Student: How can a small helical binder grip a surface where greasy side chains lie beside amides and charges?

Tutor: It has to cover the hydrocarbon without stranding polar groups away from water or a partner. Here that surface belongs to a cytidyltransferase-like domain-containing protein from Candidatus Roizmanbacteria. All the structures and outcomes we discuss come from computation, with nothing measured.

Student: These are the sequences.

Target: MRSKIIEDRAFIVNLIYNFQSIGKVVVLVHGTFDILRPRHIELLKKAKELGDVLIVGVYADEVVKAIKGPQRPLVTLSDRMTVLDGLSDINFIIPLQHPEHEQIVSQLKPNIFIHQANSPYHLDTSDLEKYKGTIRSIEVTNEDSTTALIQKIQGTSQNETR

Starting binder: MKKLFKLFKKKKNGSDKDSMEELLMNIETFVVMAEFLGPDVDPKFLEKLKKMTEKARGYVEEGDEKRLIELYDKLFEELEEEEKK

Modelled complex:
């Protein structure tokens, strides 16, 4: 398999279980990852340092539109995953679809789940306790988000009238 | 690699009644995990595994269970040879 992108949910579930069976620590982080900024690279590097296998869940376009508005994402799910596929810290990439139907913790059972504030995917810590998973938070340097970058670009275009 | 070989050998012992799709998933899982181990895996061995996986997919598409089982058995012969290195 040359690509890190796994769309078959049954396969990634089986793969995680088998990695854990040989003693590998699986870390799950999730997010939009629209236009990658240095903060995303810092997050992924720190997440990889917590375990052996880093899995990145990427929000589908409609999920992003629901949380960030109709003008987002700027980059399609397929392209966002393709960009992430080039990053050496990431081992596998999965699409995340409907938040009401995705029970990513109970389905995937990562050893370490990276908590993201304001996630559209509800975290139920009781699911983590059932399989003895750990929840972690990662602090990154304060850098501009994709939203902040867009505002700077739009402000620059409107203010450059010279 | 030793833990991966042991894991996969256990799957063979439990696989006597597995469906063709289950056998294929086991092969595919092994190859992905071997790729993850990268530096610890002989590139020629990894290439053999990838070719065997492509054949296994073909047998599943054709419904050729006999050849899939023969390929699965050959996979374990290759694993034992690689483990001795």
């Amino acid at each position: 398999m040359r690509s890190k992108i796994i769309e078959d949910r049954a396969f990634i579930v089986n793969l995680i279980y088998n990695f854990q069976s040989i003693g590998k620590v699986v870390v799950l982080v999730h997010g939009t990852f629209d236009i990658l900024r240095p903060r995303h690279i810092e997050l992924l590097k720190k997440a990889k340092e917590l375990g052996d296998v880093l899995i990145v869940g990427v929000y589908a376009d409609e999920v992003v539109k629901a949380i960030k508005g109709p003008q987002r994402p700027l980059v399609t799910l397929s392209d966002r995953m393709t960009v992430l596929d080039g990053l050496s810290d990431i081992n596998f990439i999965i699409p995340l679809q409907h938040p009401e139907h995705e029970q990513i913790v109970s389905q995937l059972k990562p050893n370490i789940f990276i908590h993201q504030a304001n996630s559209p995917y509800h975290l139920d810590t009781s699911d983590l306790e059932k399989y003895k998973g750990t929840i972690r938070s990662i602090e990154v340097t304060n850098e501009d988000s994709t939203t902040a970058l867009i505002q700077k670009i739009q402000g620059t275009s409107q203010n450059e009238t010279r | 690699m030793k833990k991966l070989f042991k894991l996969f050998k256990k799957k063979k012992n439990g696989s006597d009644k597995d469906s063709m799709e289950e056998l294929l998933m086991n092969i595919e899982t092994f190859v992905v995990m071997a790729e993850f181990l990268g530096p610890d895996v002989d590139p020629k061995f990894l290439e053999k595994l990838k070719k065997m996986t492509e054949k296994a997919r073909g047998y599943v598409e054709e419904g050729d269970e006999k050849r899939l089982i023969e390929l699965y058995d050959k996979l374990f012969e290759e694993l034992e040879e690689e483990e001795k290195k």

How do they meet?

Tutor: The binder's first two helices lie against a target helix running through Phe11, Asn14, Leu15, Asn18, Phe19 and Ile22, with strand and loop residues alongside. Each variant carries one swap and is compared with the reference, the best design so far.

Student: Take binder leucine 37 to phenylalanine. The leucine, in the second helix, only grazes target Lys24.

Tutor: It ranks about the same, so the reference stays. The ring rests against target Ile22 and Lys24, but this added contact brings no predicted gain.

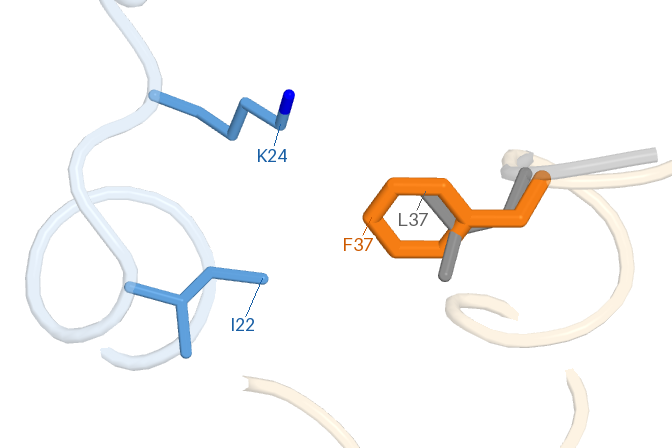
Leucine 37 to phenylalanine near target Ile22 and Lys24, with the old side chain gray, the new one orange and target residues blue. Each close-up shows one of several predicted models, with close polar atoms joined by dashes; the text counts only contacts that most of the models share.

Student: What about threonine 29 to glutamine, in the same helix? The threonine hydrogen-bonds to target Asn14 and touches Leu15 and Asn18.

Tutor: The calculation favors it, and it becomes the reference. Gln29 lies against target Phe11, Asn14 and Leu15, hydrogen-bonding to Asn18 and to the backbone of Phe11 and Leu15. Binder Met33 also gains contact with target Leu15. The longer side chain probably fills the space while bringing its amide within reach of polar partners.

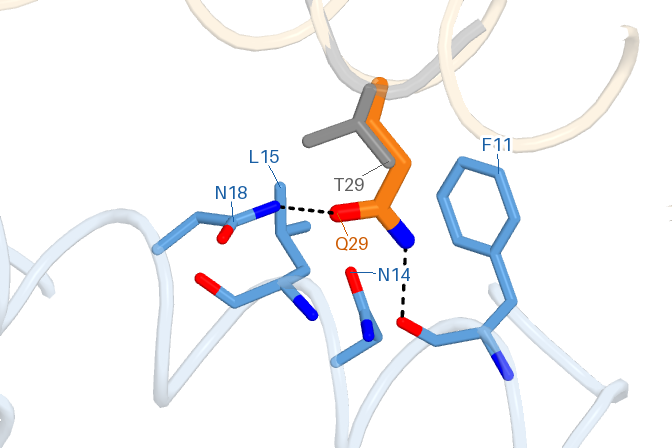
Threonine 29 to glutamine, with target Phe11, Asn14, Leu15 and Asn18.

Student: And leucine 4 to aspartate? That first-helix leucine just brushes target Ile22.

Tutor: This variant ranks far worse. Asp4 also brushes Ile22, but binder Lys3 loses contact with that residue, and binder Leu7 with target Asn18. Although binder Gln29 gains a hydrogen bond to target Asn14, a charge in place of leucine may unsettle how the first helix sits.

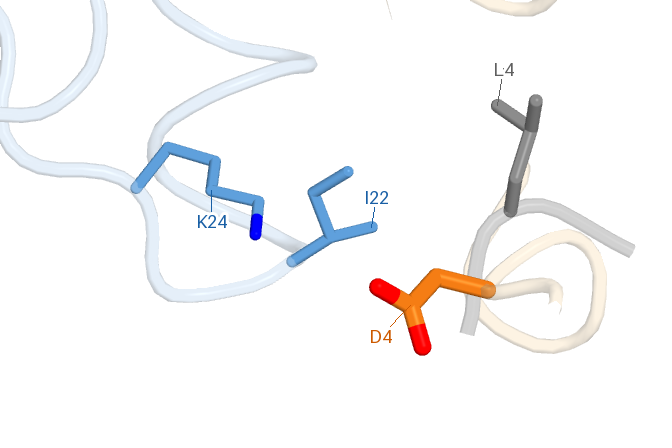
Leucine 4 to aspartate, with target Ile22 and Lys24.

Student: Glutamate 81, in the binder's fourth helix, has no lasting target contact. What does glutamate 81 to lysine do?

Tutor: The predicted effect is neutral. The lysine finds no partner on the target either, which probably explains why reversing the charge matters little.

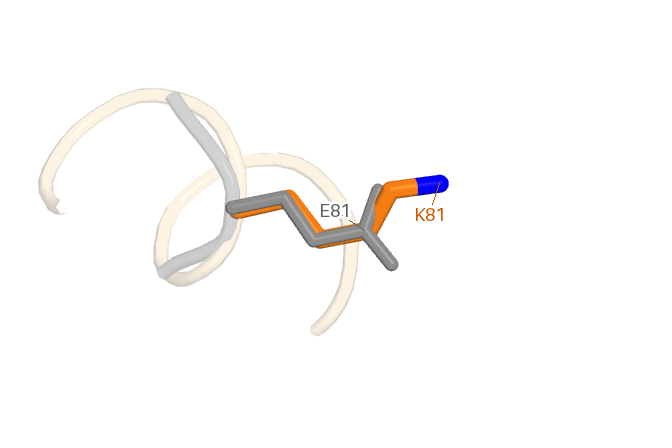
Glutamate 81 to lysine, with no target residue near enough to draw.

Student: Suppose we swap glutamine 29 to arginine, replacing the amide that bonds to target Asn18 and the helix backbone.

Tutor: That is predicted to bind worse. Arg29 still touches target Phe11, Asn14 and Leu15, but the hydrogen bonds vanish, and binder Met25 loses contact with Asn14. The long, charged side chain seems unable to place its donors where the amide does.

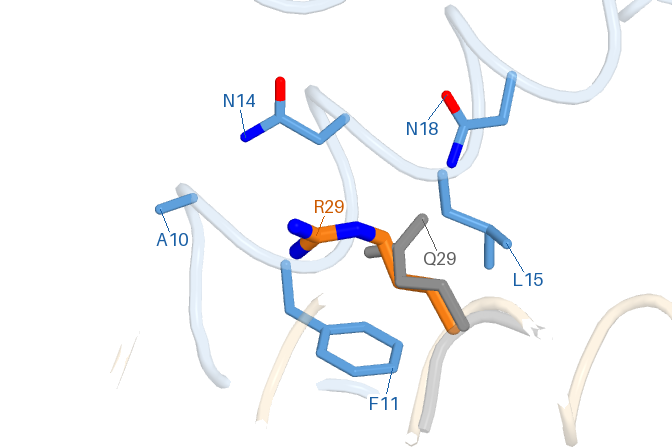
Glutamine 29 to arginine, with target Ala10, Phe11, Asn14, Leu15 and Asn18.

Student: How about methionine 25 to tyrosine? The methionine, in the second helix, lies against target Phe11 and Asn14.

Tutor: It is inferior by the score. Tyr25 keeps those contacts and adds a hydrogen bond to the backbone of target Ala10, so the contacts don't explain the result. Perhaps a rigid ring fits less comfortably than flexible methionine.

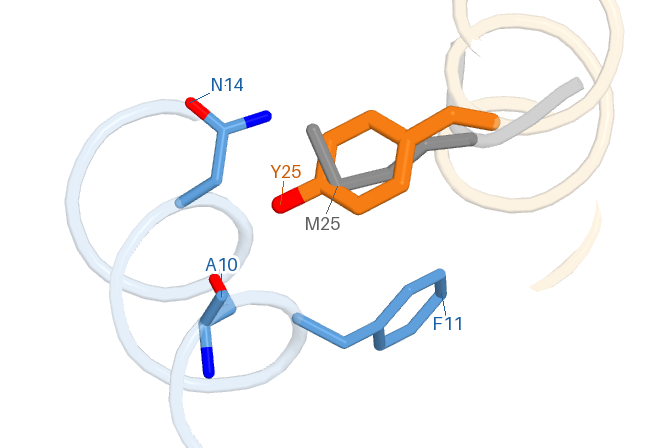
Methionine 25 to tyrosine, with target Ala10, Phe11 and Asn14.

Student: In the reference, Glu35 of the second helix forms a salt bridge with target Arg2. What happens with glutamate 35 to alanine?

Tutor: The predicted effect is negative. Alanine has no lasting target contact, and farther away binder Lys3 loses target Ile22, while binder Leu7 and Lys11 lose target Asn18. The charge pair may help hold the binder in position.

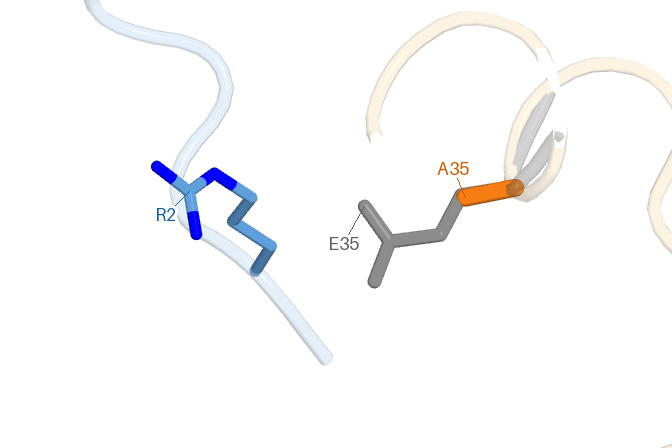
Glutamate 35 to alanine, with target Arg2.

Student: Consider leucine 37 to serine, at the position that grazes target Lys24.

Tutor: The ranking is essentially unchanged. Serine makes no persistent contact with the target. Since phenylalanine is also neutral here, this edge position appears to contribute little.

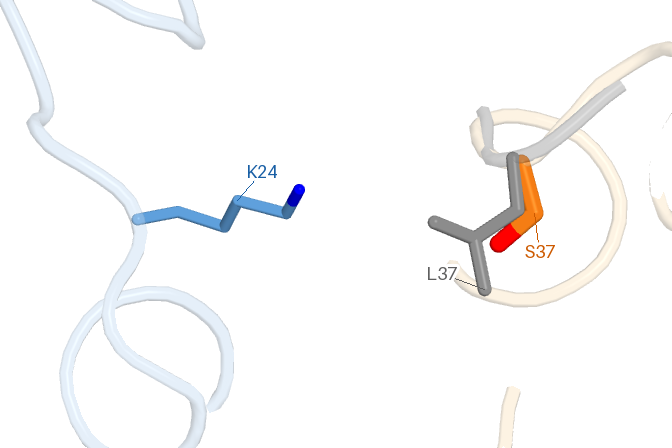
Leucine 37 to serine, with target Lys24.

Student: And leucine 7 to phenylalanine? This first-helix leucine rests on target Asn18 and Ile22.

Tutor: The swap is disfavored by the calculation. The ring keeps both contacts and reaches target Ser21, but binder Lys11 loses its hydrogen bond to Asn18. The added bulk may disturb that neighboring polar interaction.

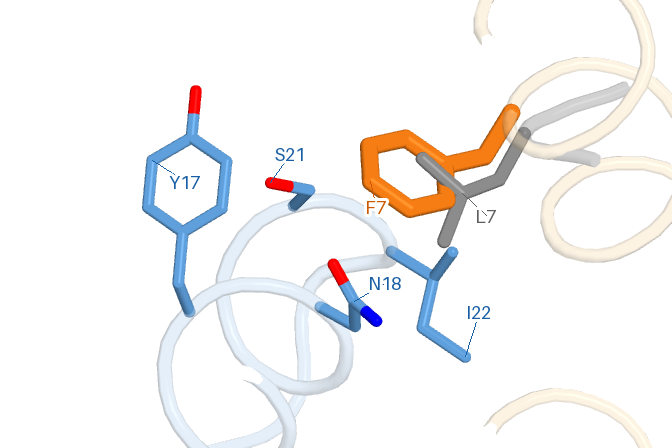
Leucine 7 to phenylalanine, with target Tyr17, Asn18, Ser21 and Ile22.

Student: What of glutamate 35 to tyrosine, replacing the salt-bridge partner of target Arg2?

Tutor: It ranks worse. Tyr35 lies against Arg2 but cannot form the salt bridge. Taken with the alanine variant, this suggests that the negative charge matters and that contact alone cannot replace it.

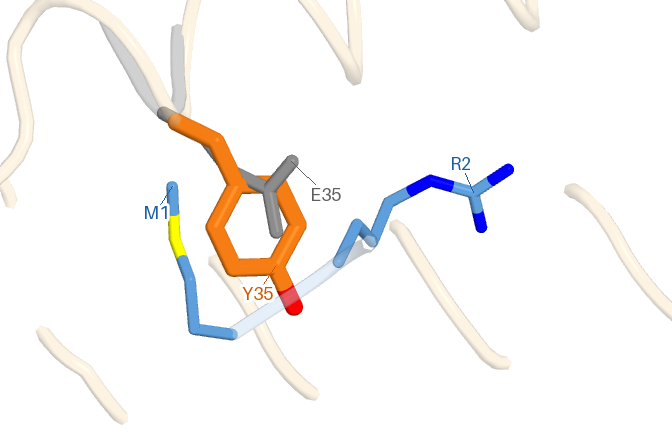
Glutamate 35 to tyrosine, with target Met1 and Arg2.

Student: Take valine 32 to isoleucine. The valine, in the second helix, sits among target Arg2, Phe11, Leu15 and Phe92.

Tutor: This variant is predicted to bind better and becomes the reference, with Gln29 carried along. Ile32 touches the same residues, and binder Leu7 now reaches target Ser21. The extra carbon probably fills this largely hydrophobic hollow more snugly, while keeping valine's branched shape.

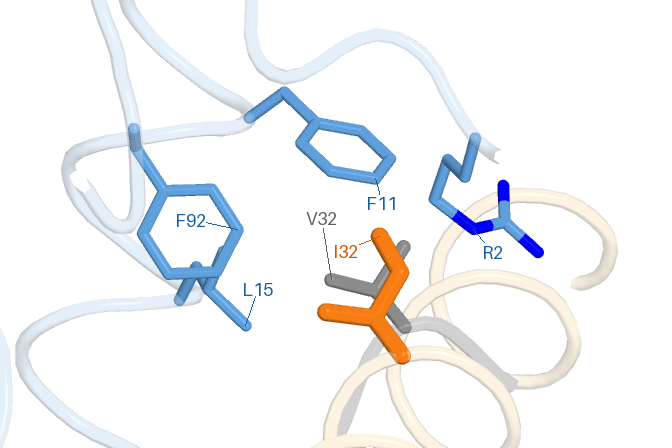
Valine 32 to isoleucine, with target Arg2, Phe11, Leu15 and Phe92.

Student: How does lysine 55 to glutamate fare? The lysine, in the third helix, has no regular partner on the target.

Tutor: It is level with the reference by the score. The glutamate has no partner either, so the target presumably feels little of the charge reversal.

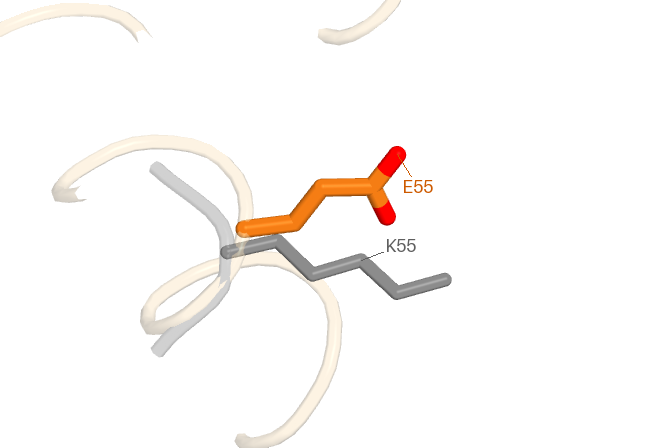
Lysine 55 to glutamate, with no target residue close enough to show.

Student: And glutamate 65 to arginine, where the fourth-helix glutamate is also clear of the target?

Tutor: The calculation shows no real preference. Arg65 likewise stays out of contact, apparently too remote to affect the interface.

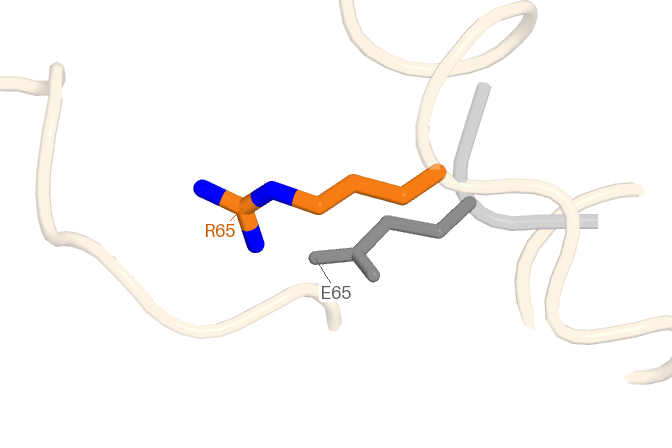
Glutamate 65 to arginine, with no target residue within drawing range.

Student: In this reference, binder Gln29 hydrogen-bonds to target Asn14 as well as Asn18 and the backbone. What about glutamine 29 to methionine?

Tutor: The calculation disfavors it. Met29 touches target Phe11, Asn14 and Leu15 but makes no hydrogen bonds. Binder Met25 also loses target Asn14, and binder Leu7 loses target Ser21. Methionine is close to glutamine in size, so the missing polar tip is the likely cause.

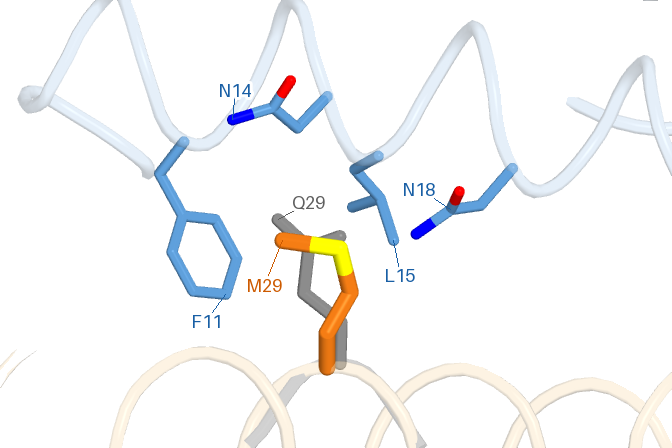
Glutamine 29 to methionine, with target Phe11, Asn14, Leu15 and Asn18.

Student: Does glutamine 29 to arginine behave differently with binder Ile32 in place? It replaces those same amide bonds.

Tutor: Again the variant is inferior by the score. Arg29 keeps contact with target Phe11, Asn14 and Leu15 without hydrogen-bonding, and binder Met25 again loses Asn14. Polarity apparently helps only with suitable geometry.

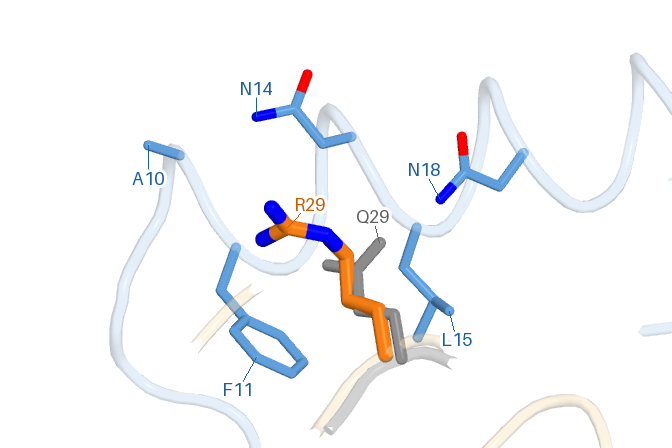
Glutamine 29 to arginine, shown with target Ala10, Phe11, Asn14, Leu15 and Asn18.

Student: What about aspartate 40 to glutamate? The aspartate sits in a binder loop, without lasting target contact.

Tutor: The predicted effect is negligible. Glu40 keeps the charge and still doesn't engage the target, so its extra length probably has nothing to act on.

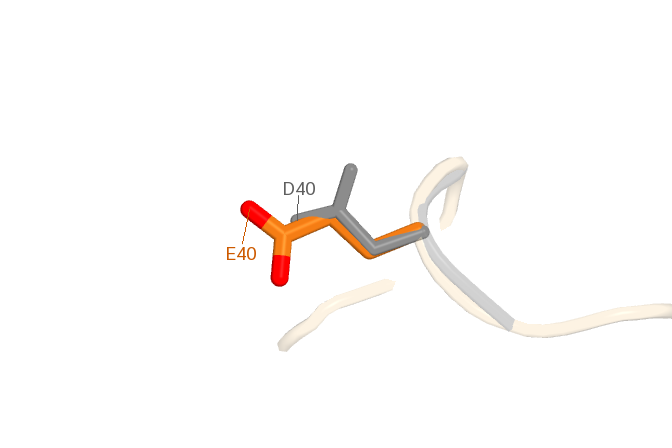
Aspartate 40 to glutamate, with no target residue near enough to appear.

Student: And glutamine 29 to histidine, in place of the amide that bonds to target Asn14, Asn18 and the backbone?

Tutor: It ranks about the same, and the reference keeps glutamine. His29 touches target Phe11, Asn14 and Leu15, and retains hydrogen bonds to Asn18 and the Phe11 backbone. Its ring nitrogens seem to stand in for the amide, preserving bonds that methionine and arginine lose.

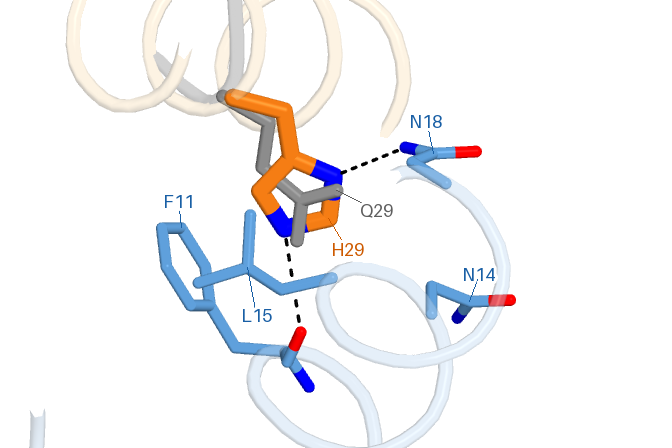
Glutamine 29 to histidine, with target Phe11, Asn14, Leu15 and Asn18.

Student: Which design comes out best overall?

Tutor: The one carrying threonine 29 to glutamine and valine 32 to isoleucine. It ranks better than the start, and its interface is predicted with confidence.

Final binder: MKKLFKLFKKKKNGSDKDSMEELLMNIEQFVIMAEFLGPDVDPKFLEKLKKMTEKARGYVEEGDEKRLIELYDKLFEELEEEEKK

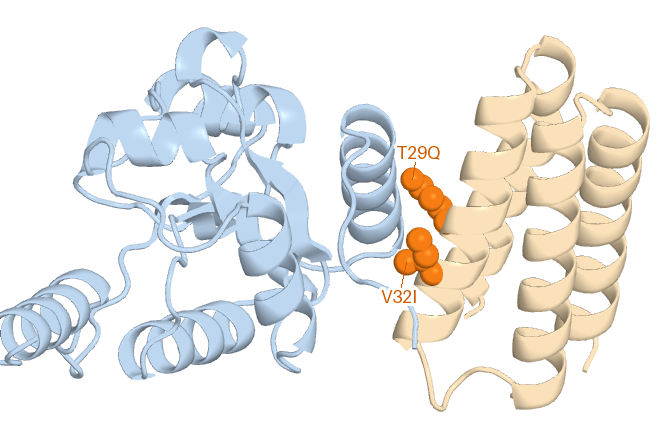
The whole final complex, with the target pale blue, the binder pale orange and the side chains that differ from the start as orange spheres.

Student: So what does this target want from a binder?

Tutor: The predictions favor a second helix that combines hydrophobic fit with well-placed polar groups. Position 29 does best with glutamine or histidine, which can bond to target Asn18 and the helix backbone. Position 32 prefers isoleucine to valine against target Phe11, Leu15 and Phe92, and position 35 prefers glutamate opposite target Arg2. Binder Met33 and Phe36 cover the area around target Phe19, though no variant tests them.

The predictions also favor keeping binder Met25, Leu7 and Leu4. They count against aromatic replacements at 7 and 25, aspartate at 4 despite its slight target contact, arginine or methionine at 29, and removing the charge at 35. The swaps at binder positions 37, 40, 55, 65 and 81, at the edge of the interface or beyond it, make little predicted difference.